The starting design is a nanobody that sits against the strands and loops of a STAS domain-containing protein from Geobacteraceae, reaching it with all three CDRs. Every structure and binding outcome described here is a computed prediction rather than a measurement.

Target sequence: MDALLHIVPDRFPQYDYFALNGNIDAQAEKQLKELPAKVKQPKVTIDFSKTGRINSMGIALLLRCFKAIREEKKADIELVGLTPMNTMLFKMTGIFLLATPAKV

Starting nanobody: EVQLVESGGRLVRTGGSLRLSCAASGLTDNYYLDSWFRQAPGKEREVVADIIEIINTTWHADFVKGRFTISRDNAKNTVYLQMNSLKPEDTAVYYCARRRLGTEDKKYHWGQGTQVTVSS

The two are predicted to dock like this:
Amino acid sequence: MDALLHIVPDRFPQYDYFALNGNIDAQAEKQLKELPAKVKQPKVTIDFSKTGRINSMGIALLLRCFKAIREEKKADIELVGLTPMNTMLFKMTGIFLLATPAKV
Amino acid sequence: EVQLVESGGRLVRTGGSLRLSCAASGLTDNYYLDSWFRQAPGKEREVVADIIEIINTTWHADFVKGRFTISRDNAKNTVYLQMNSLKPEDTAVYYCARRRLGTEDKKYHWGQGTQVTVSS
Repeated sequence: MDALLHIVPDRFPQYDYFALNGNIDAQAEKQLKELPAKVKQPKVTIDFSKTGRINSMGIALLLRCFKAIREEKKADIELVGLTPMNTMLFKMTGIFLLATPAKV
Repeated sequence: EVQLVESGGRLVRTGGSLRLSCAASGLTDNYYLDSWFRQAPGKEREVVADIIEIINTTWHADFVKGRFTISRDNAKNTVYLQMNSLKPEDTAVYYCARRRLGTEDKKYHWGQGTQVTVSS
């Protein structure tokens, strides 16, 4: 099975939850461009526990997506399920300027 | 594989208090939504409260807000519902339920239910 990104949504009172299952690369562009419109609550959790590979194109898409969520939807972003490798990657690339990792 | 066992339901007077417990087994991570539901005779099952461990977040339905509190003891793998200021309309079978977050399968696992009866 190819690891094409599939975003699995949940919505709870006062926050949204989205699991990013699969690879985050150029093929994820459509799904990540559509994600901000699905945010309806002032808080959103993004779950990376089943995320596959994240490359430089994927980081660019995530930055664009998270910026849109914060600016257009006025929502705070919390991240869960980060591996140590992805945590370091997000620190180096500026993802954490737009989103907060859940407690360690 | 996952099993949920409720306890603590009984007869109480209006204005009384009661604590329900839900012991869970067969779990390997903390990516789940735990809920209490209730079903009164002749009515549809309705959600009372939710707790999501991984983000340390709870929610309570408006009809119980201020009176009921959901909580969790991670060491005992047990979810609680503290019920205060009970009213006759709170009479129902109470169920705990659990489902995995971040998957397409949104199927709940259900406990057997515990009867709560609130008398005048």

Residues are numbered sequentially along each chain, not by an antibody scheme. In CDR1, Y31 rests on target D47 and S49, and L33 touches target F12. CDR2 spreads I52, I54, I55, T57 and W59 over a mostly hydrophobic surface formed by target F12, P13, Y15, T45 and V80. CDR3 is more polar: R99 and K106 form salt bridges with target D10, while the G102 backbone hydrogen-bonds to target N21.

The first round tries L33W/T57W, with which the binder is predicted to grip the target far worse. Binder L33 and T57 originally lie against target F12 and Y15, respectively, but the variant has no reliable placement. The tryptophans may be too bulky beside these rings, though neither can be blamed alone.

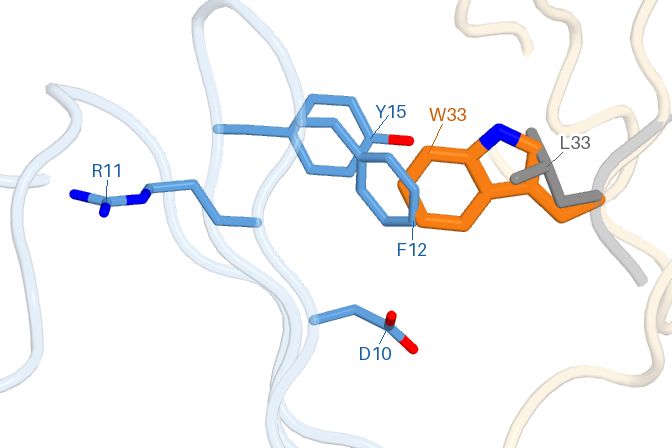
L33W, overlaid on the earlier pose near target D10, R11, F12 and Y15, with the old side chain gray, the new one orange and target residues blue. Dashes in these pictures mark polar contacts in a single prediction; the text goes by what most predictions agree on, which may be fewer bonds.

If R99W goes ahead, the running best is expected to remain much the better binder. Binder R99 pairs its positive charge with target D10, which tryptophan cannot do. No dependable complex emerges, and the missing salt bridge is a plausible cause.

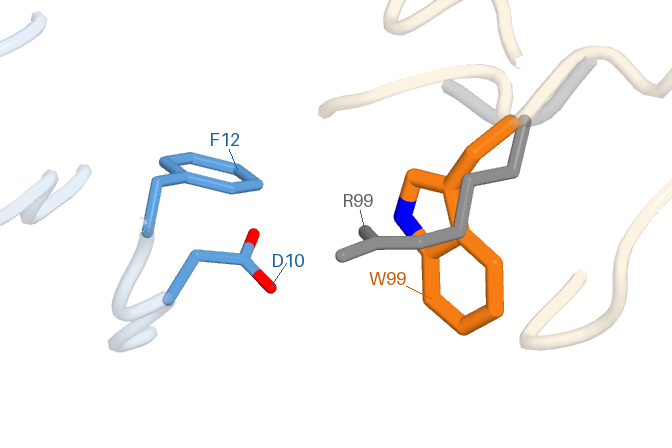
R99W, overlaid on the earlier pose beside target D10 and F12.

For the L33V/L101F variant, predicted affinity falls sharply. Both binder leucines touch target F12, and L101 also meets target Y17. The new contacts are uncertain, but shortening one side chain while enlarging the other may spoil the fit, even though both stay hydrophobic.

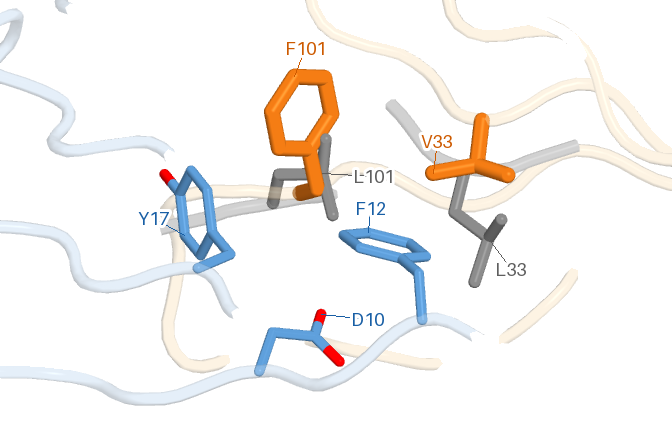
L33V/L101F with target D10, F12 and Y17.

The next round's Y31I/K106F is estimated to diminish binding greatly. It removes the binder's ring from target D47 and S49, along with the amine that bonds to target D10 and the P9 backbone. The variant finds no convincing position, and either loss could be responsible.

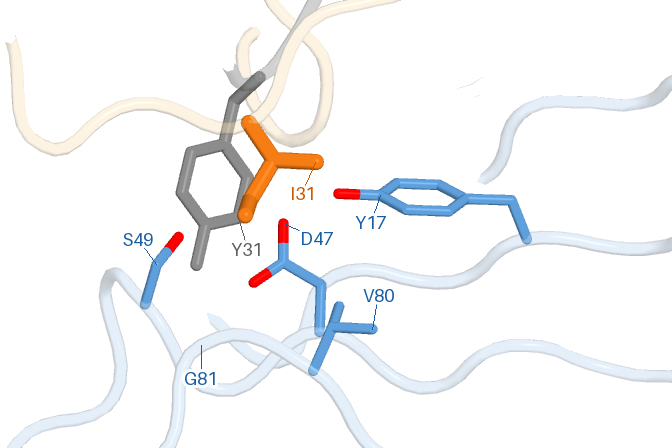
Y31I among target Y17, D47, S49, V80 and G81.

With E104L/K106H, the modelled grip is much weaker. Binder E104 hydrogen-bonds to target H6, which a leucine side chain cannot do. Histidine, shorter than lysine and mostly uncharged, is probably a poor partner for target D10. Both explanations are inferences, since the variant cannot be placed with confidence.

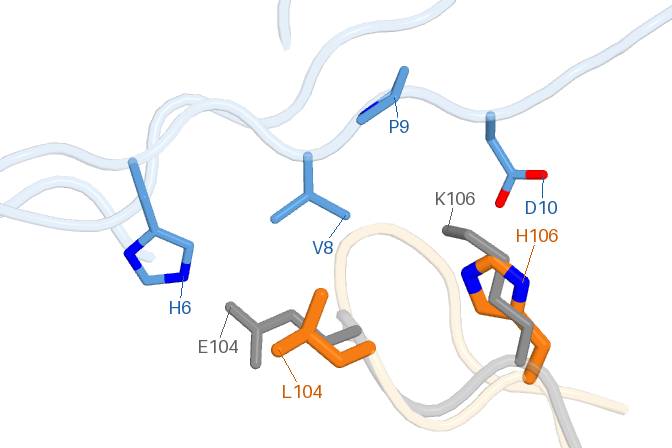
E104L/K106H beside target H6, V8, P9 and D10.

If I52Y/T103V goes ahead, the running best is predicted to be outperformed. Where binder I52 touched target F12 and Y15, Y52 lies along target R11, F12 and P13 and hydrogen-bonds to the R11 backbone. Tyrosine seems suited to this loop, offering both a broad ring and a polar tip. Binder T103 only grazed target V8 and K50, whereas V103 settles against that lysine.

The nanobody also shifts. Its D50 gains a salt bridge with target R11 and its I55 reaches target F12, although its R99 now sits near the like charge of R11. Binder Y31, L33 and T57 let go of target D47, F12 and Y15, respectively. This round alone cannot divide the credit, and both mutations carry forward.

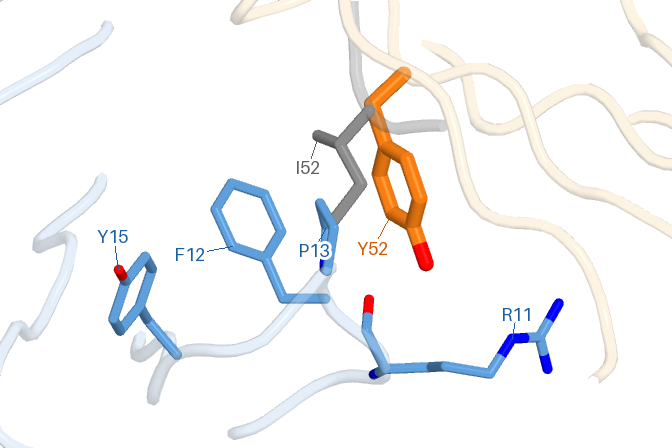
I52Y with target R11, F12, P13 and Y15.

For the D50E variant, computed affinity drops far below that of the new running best. Binder D50 pairs with target R11, and although glutamate keeps the charge, no trustworthy pose results. The site may have no room for the longer side chain: a conservative mutation can still upset geometry.

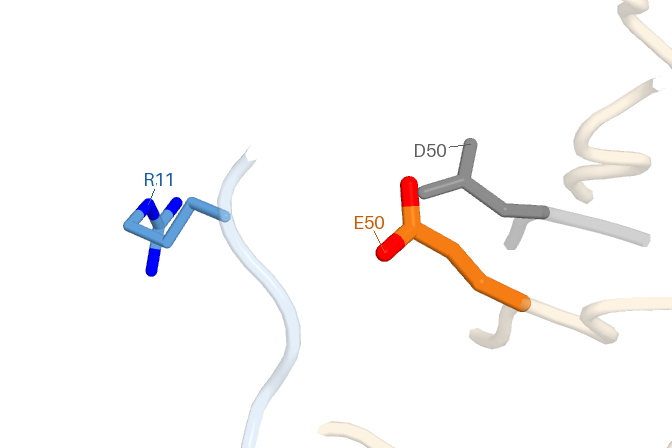
D50E beside target R11.

G102K/V103L is estimated to weaken binding severely. The backbone of binder G102 now hydrogen-bonds to target D10 and N21, while binder V103 leans on target K50. The variant's contacts are unresolved, but larger side chains may push this close-fitting stretch of CDR3 away.

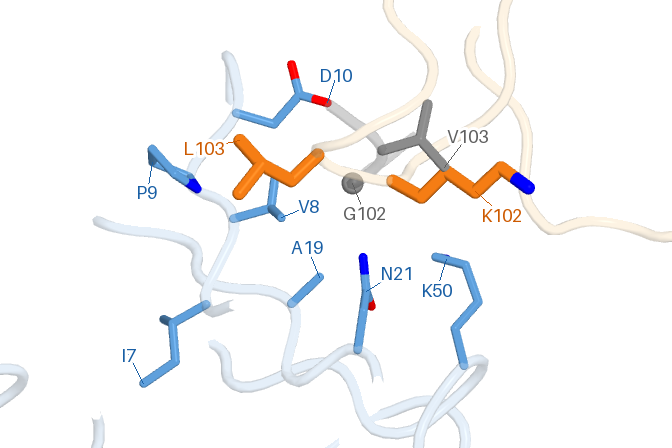
G102K/V103L, overlaid on the earlier pose near target I7, V8, P9, D10, A19, N21 and K50.

With D29S, the binder is predicted to hold the target better. Neither aspartate nor serine at this CDR1 position keeps a steady contact with the target, so the contacts do not explain the gain. D29S joins I52Y/T103V in the running best.

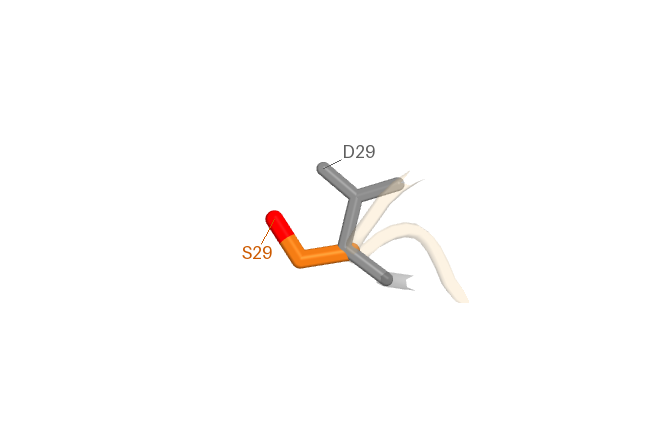
D29S, with no target residue close enough to be drawn.

If G102S is made, the running best is expected to stay far ahead. This round changes binder G102 alone, and even a small side chain leaves no credible pose in place of the backbone bonds to target D10 and N21. The loop probably needs glycine's minimal size or its unusual backbone freedom, which would also fit the earlier result with lysine.

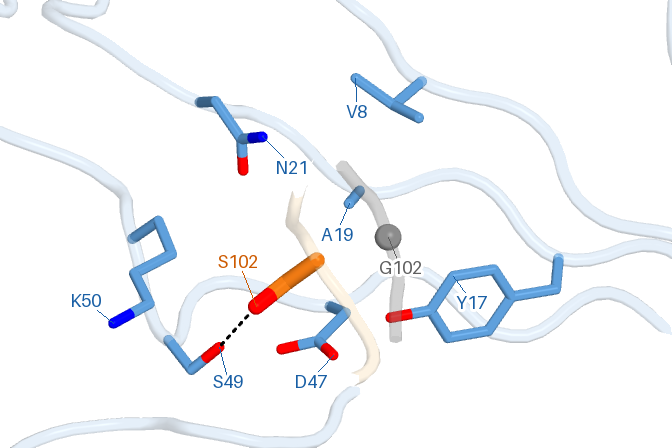
G102S among target V8, Y17, A19, N21, D47, S49 and K50.

For the K106I variant, predicted affinity falls steeply. Isoleucine cannot replace the salt bridge from binder K106 to target D10, and the complex becomes uncertain. Phenylalanine and histidine came with other mutations, but this round isolates the position, and all three results fit a need for a long, positively charged side chain.

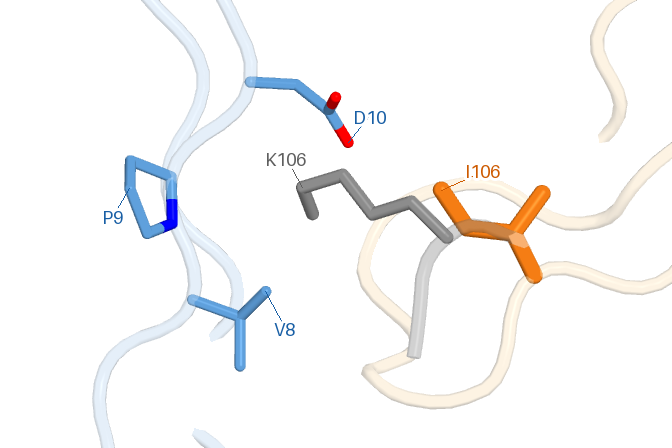
K106I beside target V8, P9 and D10.

The reversion Y52I is estimated to diminish binding. Isoleucine returns to target F12 and Y15, giving up the hydrogen bond to the R11 backbone. The pose shifts, and the salt bridge from binder D50 to target R11 disappears; new contacts from binder Y31 to target D47 and G81 apparently do not compensate. Since binder S29 and V103 are still present, the tyrosine has value of its own, and it stays.

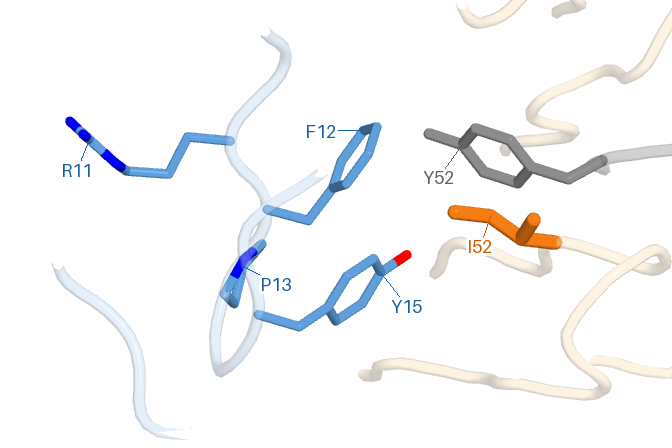
Y52I with target R11, F12, P13 and Y15.

With Y52I/D105S, the modelled grip is far worse than that of the running best. Binder I52 again meets target F12 and Y15, and the bonds to target R11 are again lost. The drop exceeds that for Y52I alone, suggesting an added cost from D105S. Neither binder D105 nor S105 touches the target consistently, so the contacts leave that cost unexplained.

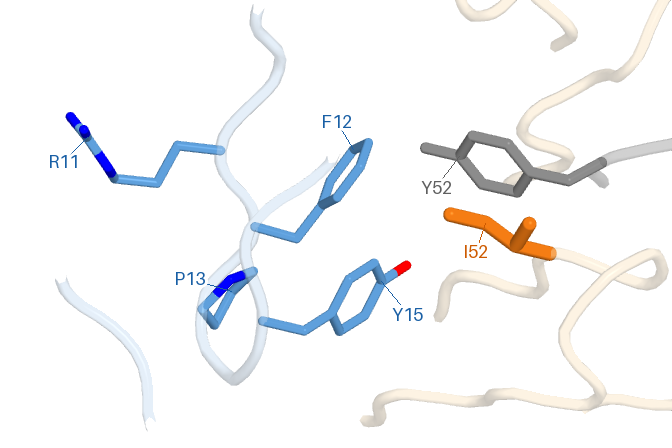
Y52I in the Y52I/D105S variant, with target R11, F12, P13 and Y15.

If Y52V goes ahead, the running best is predicted to remain the better binder. Of the tyrosine's partners, valine keeps only target F12. Binder D50 parts from target R11, and binder R100 comes near the like charge of target K50. As with isoleucine, a branched aliphatic side chain seems unable to hold the target loop as tyrosine does.

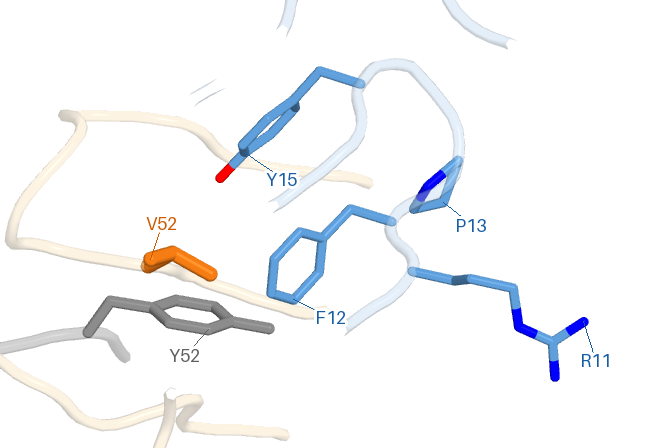
Y52V with target R11, F12, P13 and Y15.

For the Y31R/Y52I variant, computed affinity falls. Binder R31 keeps the tyrosine's contact with target S49 and adds target K50, bringing positive charges together. Binder I52 touches only target F12 in a shifted pose, again without the bonds to target R11. Y52I alone fares similarly, so the arginine offers no evident rescue, but cannot be singled out as harmful.

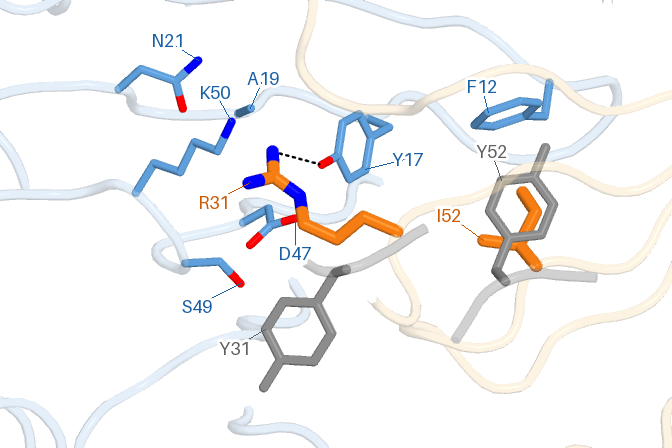
Y31R/Y52I among target F12, Y17, A19, N21, D47, S49 and K50.

I55K is estimated to boost binding. Binder I55 rested on target F12, whereas K55 forms a salt bridge with E78 on a target strand. Binder Y31 also gains contact with target D47 and V80 and a hydrogen bond to the G81 backbone. Giving up a hydrophobic contact can apparently pay when an opposite charge lies within reach, and the mutation is kept.

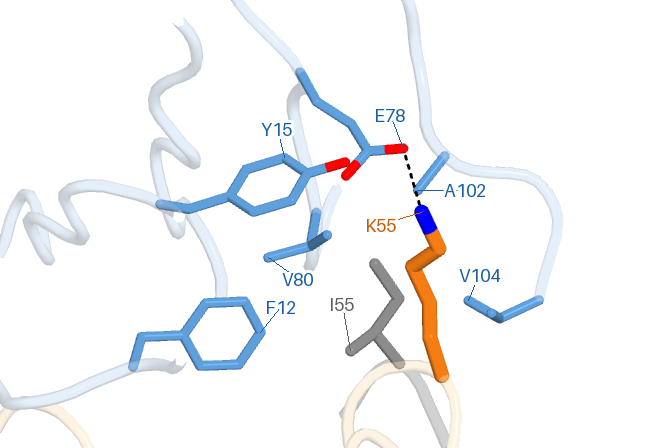
I55K with target F12, Y15, E78, V80, A102 and V104.

The best design overall carries D29S/I52Y/I55K/T103V. It is predicted to bind far better than the start, with a confidently modelled interface.

Final nanobody: EVQLVESGGRLVRTGGSLRLSCAASGLTSNYYLDSWFRQAPGKEREVVADIYEIKNTTWHADFVKGRFTISRDNAKNTVYLQMNSLKPEDTAVYYCARRRLGVEDKKYHWGQGTQVTVSS

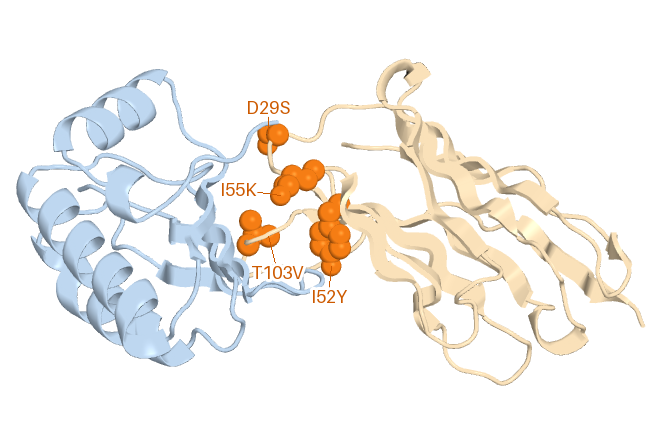
The whole final complex, with the target pale blue, the binder pale orange and the side chains that differ from the start as orange spheres.

Against this target, the predictions favor a binder that holds the loop from D10 to P13 by both charge and shape. Binder R99 and K106 supply positive charges for target D10, and an aspartate at binder position 50 pairs with target R11. Tyrosine at 52 covers the loop and bonds to its backbone, with binder T57 and W59 beside target P13. Along the strands, the favored binder has lysine at 55 for target E78, tyrosine at 31 over target D47, S49, V80 and G81, hydrophobic I54 and L101 against target V80 and Y17, and glycine at 102 near target N21. Serine is preferred to aspartate at binder position 29, for reasons the contacts do not reveal.

The predictions disfavor removing the binder's positive charge at 99 or 106, lengthening D50, adding a side chain at 102, or trading Y52 for a smaller aliphatic residue. Resizing the binder's side chains at 33, 57 and 101 or replacing D105 also looks risky, though that evidence comes only from paired mutations.